Student: A loop threonine of ribosome maturation factor RimM, from Chloroflexota, sits against two helices of our 76-residue minibinder.

The target is: MPKRQNPKYLLLGKIERPHGIRGELRISLLTAYPERLKELEHVYLGADPNRPNATRYTIDTVRFHKGAALIKFEEAPTRNEAELLRGQMVMIDLAHAVPLEEDEVYLYQLIGLKVQTEDGAELGVLRDVLETGANDVYILDSPQYGELLIPAHEETLIDVDLEAETVTMRLPEGLLPD

The starting binder is: RIRRDFSRGFFEYYRLRDDPAFQAERAAYGEALLALIRRQAALPAGSPEREQLREVVRDFLAQFRDFLERQARRLR

Predicted structure:
């Protein structure tokens, strides 16, 4: 069975356009944790976080303005050079992923975890998360039940234990087949 | 307590995030899928109607995935 491949990079934002004449670039933010950009020495720029060939860029300065980031890269010091980066994704490799808060996980970290109920019943392995624009849907491979689709709402994910590689879920009533 | 950001790390749909036609169609697929799942869960355990609806859910999920894959190919 083919396994969902981890992304090579996590997205932080997208380069929209140059800002001013000194090489700053306006970045629309995709991360919920934009302040971490001030702690990074480098990022990767590329078109696709699932491909291995993004180019490393060194951060000179970062500042925030009206919900966006303004970033200047050492390798693109002028507006003309910065303009060539328009449309690129700003990314980090997984080895340099910024630690989340204690109660937060990245979506990719959920894929492949063993799923259990609060009562300790093992349901299977989380194969995918389907983002619908409304409630997301967890898709599990269950040895007992086959493919399970679990609507995600506020109380569905009870606990994620990355050390144990488990996730504990509270299921909506009636969801399990007989 | 677990906070999640399920949009992080998924590239295929990022460029469509601000496309209102895509967002409306994805939401329509999502709401329909969720409604089918709820309807299946509300049927009596072991009933033939519940099993038949389970197959409808599977078929609809496949349609939704096909829609998403076509959108991703459009970007390549």
């Amino acid at each position: 069975m083919p396994k969902r491949q981890n992304p090579k990079y996590l997205l932080l934002g997208k380069i929209e356009r140059p800002h001013g004449i000194r090489g700053e670039l306006r970045i629309s933010l995709l991360t919920a944790y934009p302040e971490r950009l001030k702690e990074l020495e480098h990022v990767y720029l590329g078109a696709d976080p699932n491909r291995p060939n993004a180019t490393r860029y060194t951060i000179d300065t970062v500042r925030f303005h009206k919900g966006a980031a303004l970033i200047k890269f050492e390798e693109a010091p002028t507006r003309n050079e910065a303009e060539l980066l328009r449309g690129q994704m700003v990314m980090i490799d997984l080895a340099h992923a910024v630690p989340l808060e204690e109660d937060e996980v990245y979506l990719y970290q959920l894929i492949g975890l063993k799923v259990q109920t609060e009562d300790g019943a093992e349901l299977g392995v989380l194969r995918d998360v389907l983002e619908t624009g409304a409630n997301d849907v967890y898709i599990l491979d269950s040895p007992q039940y086959g493919e399970l689709l679990i609507p995600a709402h506020e109380e569905t994910l009870i606990d994620v234990d990355l050390e144990a590689e488990t996730v504990t879920m509270r299921l909506p009533e009636g969801l399990l087949p007989d | 307590r677990i906070r999640r950001d399920f949009s992080r790390g998924f590239f295929e749909y990022y460029r469509l995030r601000d496309d209102p036609a895509f967002q409306a169609e994805r939401a329509a697929y999502g709401e329909a899928l969720l409604a089918l799942i709820r309807r299946q869960a509300a049927l009596p355990a072991g009933s033939p109607e519940r099993e038949q609806l389970r197959e409808v859910v599977r078929d609809f999920l496949a349609q939704f995935r096909d829609f998403l894959e076509r959108q991703a190919r459009r970007l390549r």

Tutor: That threonine is target T132. Every structure and binding outcome here is a prediction, with no measurement behind it. Each round is compared with the reference, the best design so far.

Student: How does R15->M change the binder's engagement with the target?

Tutor: Predicted engagement is about unchanged. In helix 1, arginine only grazes target M89, whereas methionine packs against it. The closer fit brings no clear benefit, so R15 stays.

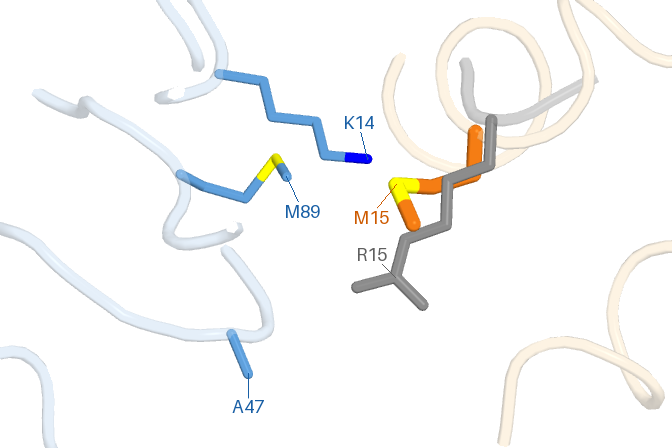
R15->M near target K14, A47 and M89, with the old side chain gray, the new one orange and target residues blue. Dashes in these pictures mark polar contacts in a single prediction; the text follows the consensus of the predictions, so the two can differ.

Student: Is S7->E a help, a hindrance or neither?

Tutor: Neither, as modelled. The loop serine has no steady partner, while glutamate reaches target L107 and E131. Repulsion from E131 may offset that packing. S7 stays.

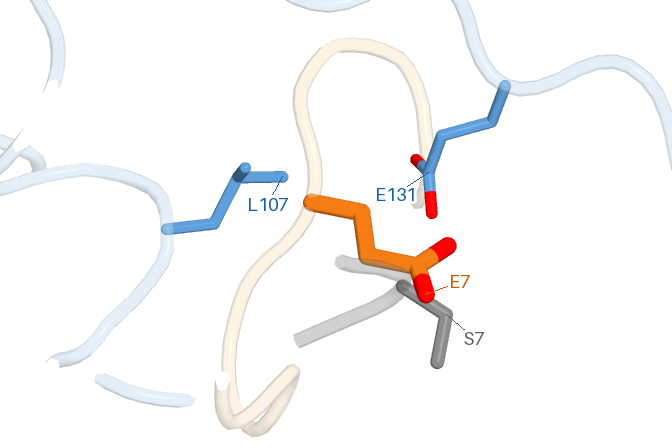
S7->E beside target L107 and E131.

Student: Would R4->H with R26->N bind less well than the reference?

Tutor: Yes, far less well, by prediction. Binder R4 rests against target L157, and binder R26 against target T132. Shorter side chains might lose that reach, but the variant cannot be placed reliably, and neither substitution is isolated.

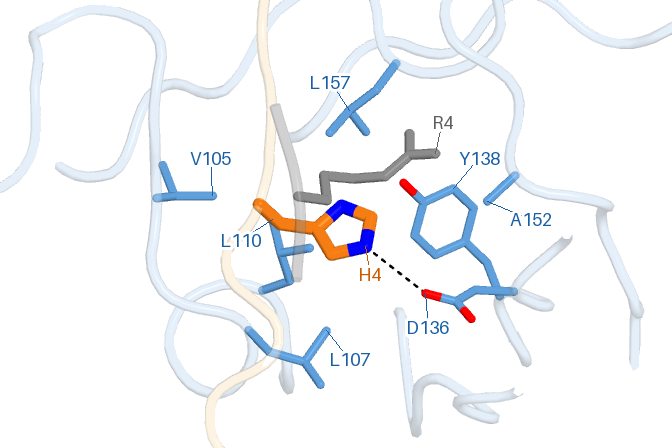
R4->H near target L107, D136 and L157.

Student: What do F11->W and I37->V do to engagement?

Tutor: They greatly weaken it in the model. Tryptophan keeps target L11 and P49 but loses M89. Valine still meets target L149 and P151, while binder A41 leaves target G174. Either the larger ring or the smaller aliphatic group could spoil the fit.

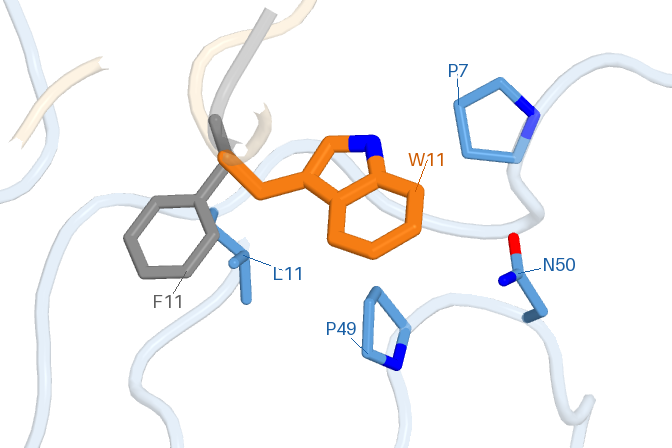
F11->W near target L11 and P49, with the old binder laid onto the new pose.

Student: What is your verdict on R17->A?

Tutor: Neither help nor hindrance is predicted. Arginine only brushes target L30, so alanine probably gives up little. Elsewhere, binder R50 gains a salt bridge to target D178, and binder R54 loses its hydrogen bond to target Y145. R17 stays.

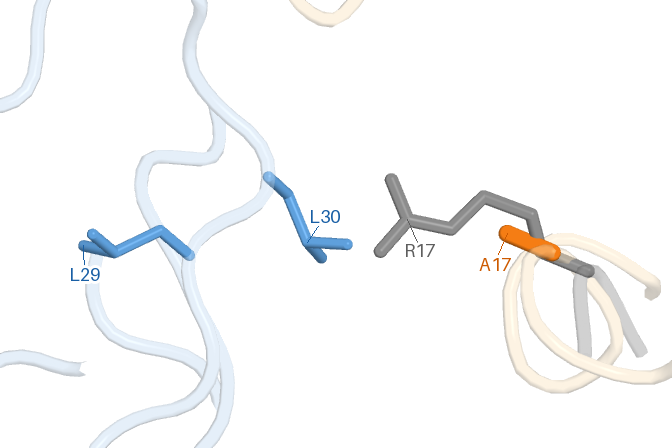
R17->A beside target L29 and L30.

Student: Would F6->W with F64->N bind less well?

Tutor: Yes, the predicted loss is large, with no dependable pose. In the reference, binder F6 lies against target L107 and L110, and binder F64 against target L130 and T132. Tryptophan may crowd the first patch, or polar asparagine may cover the second poorly.

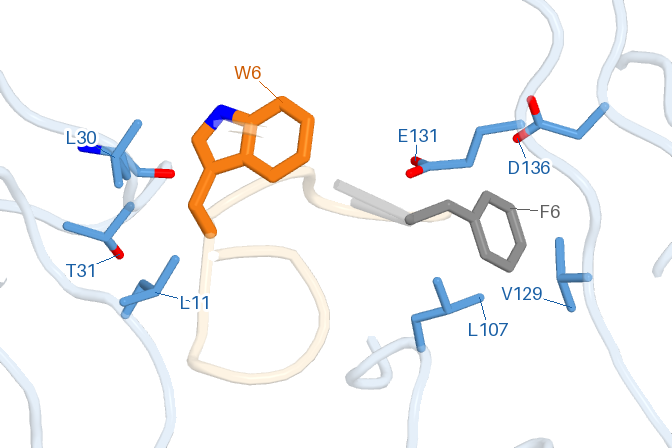
F6->W near target L107, V129 and E131, with the variant laid onto the earlier design's pose.

Student: How does L68->D affect engagement?

Tutor: It sharply weakens predicted engagement. This helix 3 leucine only skims target L130, and the variant's placement is uncertain, so contacts explain little. A charge beside hydrophobic surface may be costly, or may disturb the binder's own packing.

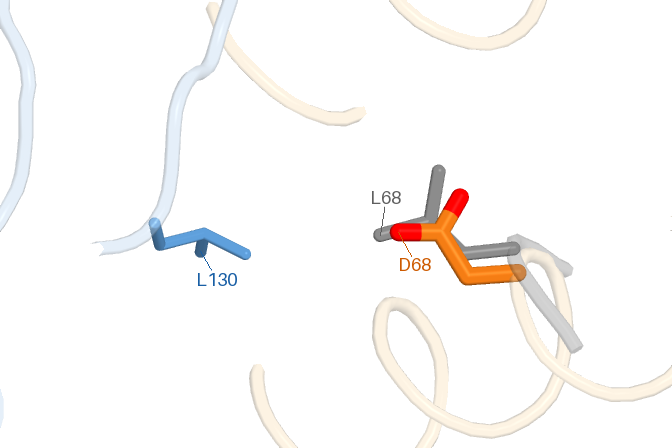
L68->D beside target L130.

Student: Do F6->Y and F64->L help or hinder?

Tutor: They hinder greatly in the prediction. The binder shifts, and its position 6 trades target L107 and L110 for L10, A97 and Y106. Leucine at 64 keeps target T132 but loses L130, and binder L61 loses target I139. Shape seems to matter, though neither substitution can be blamed alone.

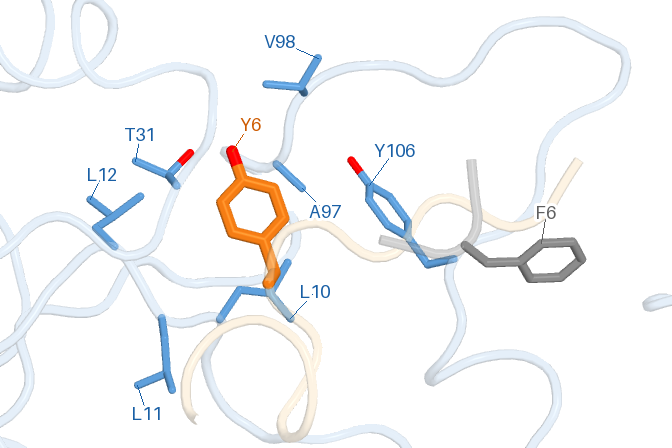
F6->Y near target L10, A97 and Y106, with the old binder laid onto the new pose.

Student: Would Q40->E bind less well than the reference?

Tutor: No, it is predicted to bind better, and becomes the reference. Neither side chain at this helix 2 position steadily touches the target. Binder R3 gains target Y106 and binder I37 gains target V137, while binder R65 loses its salt bridge to target E147. The benefit appears indirect.

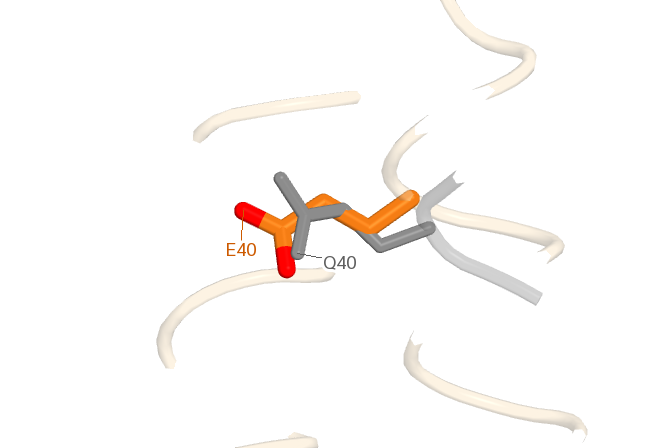
Q40->E, with no target residue close enough to draw.

Student: How do Y14->F and R50->S change engagement?

Tutor: Computed engagement falls steeply. Without its hydroxyl, the ring moves from target L30 to L29, T31 and A32. Serine loses arginine's hydrogen bonds to the backbone of target G174 and L175, plausibly through lack of reach. Binder R65 also loses its salt bridge to target D128. Either substitution could be responsible.

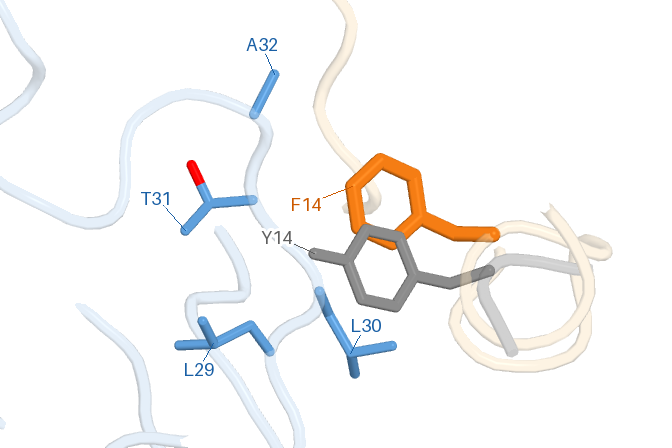
Y14->F near target L29, L30, T31 and A32.

Student: And your verdict on R8->K with L61->M?

Tutor: A hindrance, as predicted. Neither residue at binder position 8 has a lasting target contact. Methionine keeps leucine's contact with target L149 and adds L130, while binder R54 loses its hydrogen bond to the backbone of target Y145.

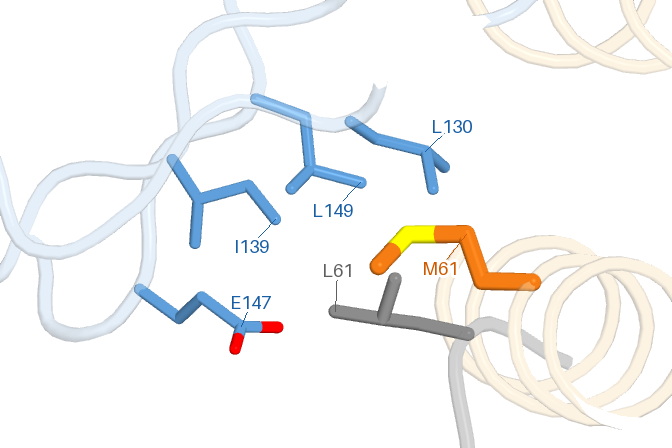
L61->M near target L130, I139, E147 and L149.

Student: Would L61->M alone bind less well than the reference?

Tutor: Yes, far less well in the model, although methionine adds target L130 and I139 to L149. Perhaps branched leucine fits better than a flexible chain, which costs more to hold still. The contacts explain neither the loss nor why it is milder alongside R8->K.

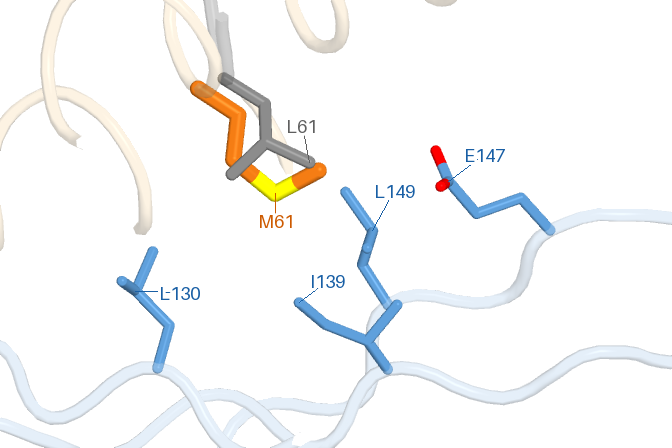
L61->M alone, near target L130, I139, E147 and L149.

Student: What happens to engagement with F10->Y and R50->L?

Tutor: It is predicted to weaken greatly. Binder position 10 loses its faint touch on target L30, and leucine's side chain cannot hydrogen-bond to target G174 and L175. Both replacements of R50 lose those bonds, suggesting that they matter, but each comes with another substitution.

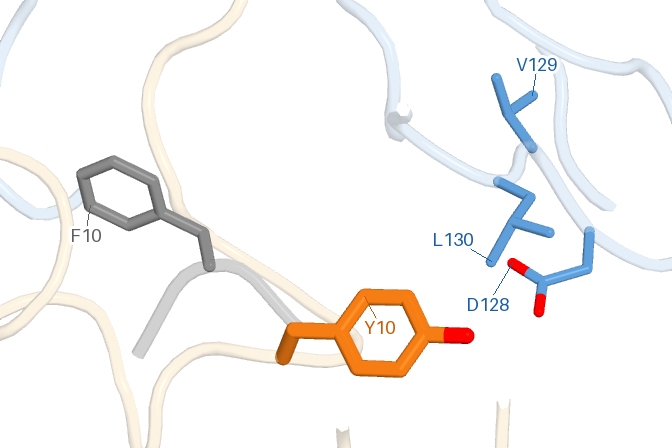
F10->Y near target D128, V129 and L130, with the old binder laid onto the new pose.

Student: Are A27->R and R38->E a help or a hindrance?

Tutor: A predicted help, and both join the reference. Alanine hardly reaches target T132. Arginine makes a backbone-to-backbone hydrogen bond there, lies against target G133 and bonds to its backbone, which glycine leaves accessible. Binder L34 also gains target V137. Binder position 38 has no steady contact either way, but its charge reversal may still contribute.

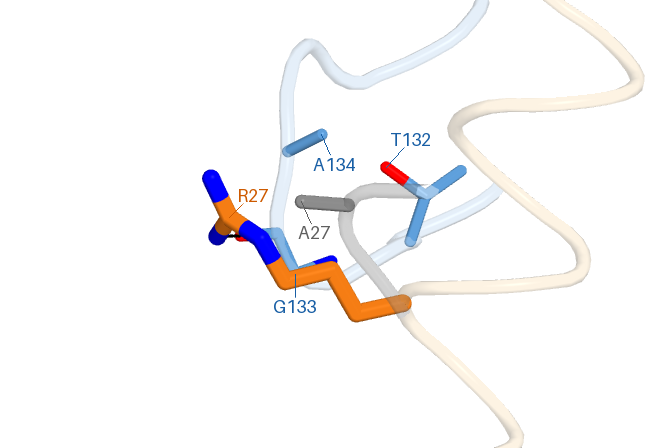
A27->R beside target T132, G133 and A134.

Student: Would D66->E with L75->A bind less well?

Tutor: No, about as well, by prediction. Neither helix 3 position holds the target before or after. The pose shifts, adding hydrogen bonds from binder R3 and R58 to target Y33 and E147 respectively, without clear gain. The reference stands.

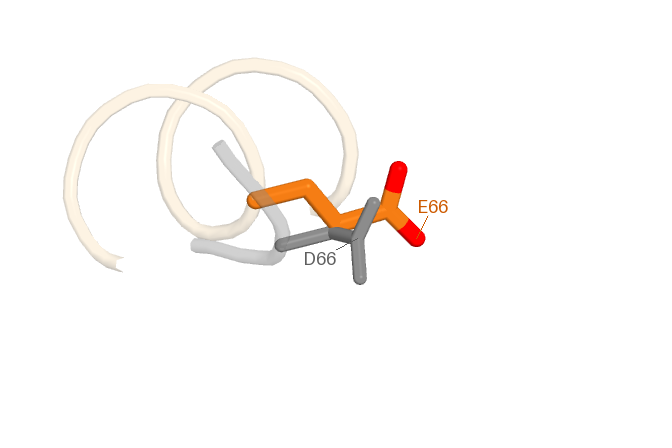
D66->E, with no target residue close enough to draw.

Student: How do F11->M and L33->Y alter engagement?

Tutor: They weaken it greatly in the model, leaving no trustworthy pose. Binder F11 has no steady target partner in this reference, and binder L33 lightly touches target L130, V137 and L149. A bulky tyrosine might crowd that patch, but the substitutions cannot be separated.

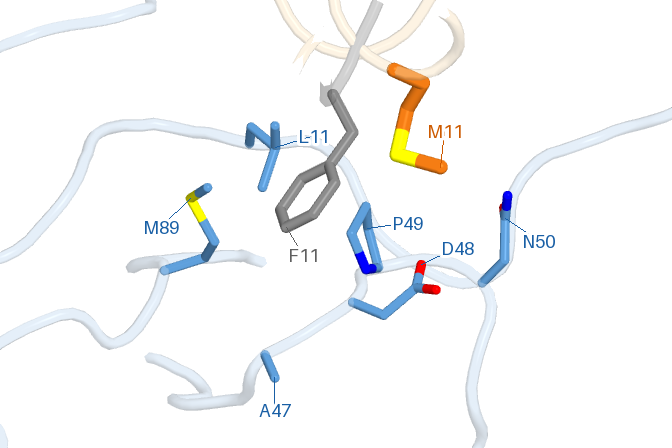
F11->M near target L11, P49 and M89.

Student: Is F64->A a help, a hindrance or neither?

Tutor: A large predicted hindrance. The ring covers target L130 and T132, and alanine holds neither. Binder R27 also loses its backbone bond to target T132, and binder L34 loses target V137. The ring probably supports neighbouring contacts, consistent with the losses in the asparagine and leucine variants.

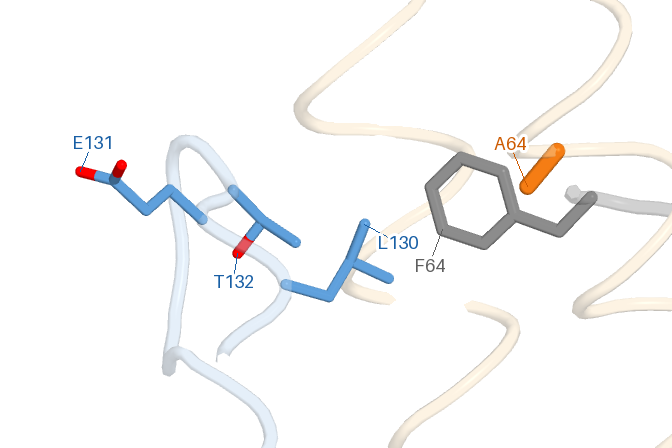
F64->A beside target L130, E131 and T132.

Student: Which design is best overall?

Tutor: The one carrying A27->R, R38->E and Q40->E. It is predicted to bind far better than the start, with a confidently modelled interface.

Its sequence is: RIRRDFSRGFFEYYRLRDDPAFQAERRAYGEALLALIEREAALPAGSPEREQLREVVRDFLAQFRDFLERQARRLR

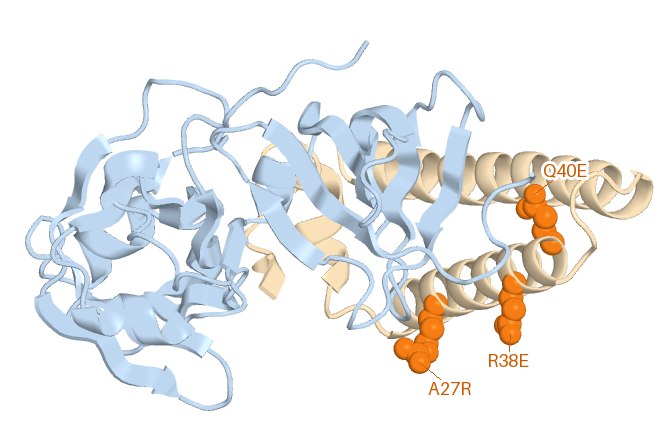
The final complex, with the target pale blue, the binder pale orange and the side chains of A27->R, R38->E and Q40->E as orange spheres.

Student: What does this target want from a binder?

Tutor: The predictions favor a well-fitted hydrophobic centre: phenylalanine at 64 over target L130 and T132, leucine at 61 against target L149, and aliphatic L34 and I37 over target V137 and P151. Around it, they favor hydrogen bonds to the target's backbone, from the binder's first strand to D103 and V105, from arginine at 27 to T132 and G133, and from arginine at 50 to G174 through L176. Glutamates suit binder positions 38 and 40, outside direct contact.

They disfavor shrinking binder F64, methionine at 61 and aspartate at 68. Keeping binder F6, F11 and R50 also looks prudent, although that evidence, like the case for R27 and E38, comes only from paired substitutions.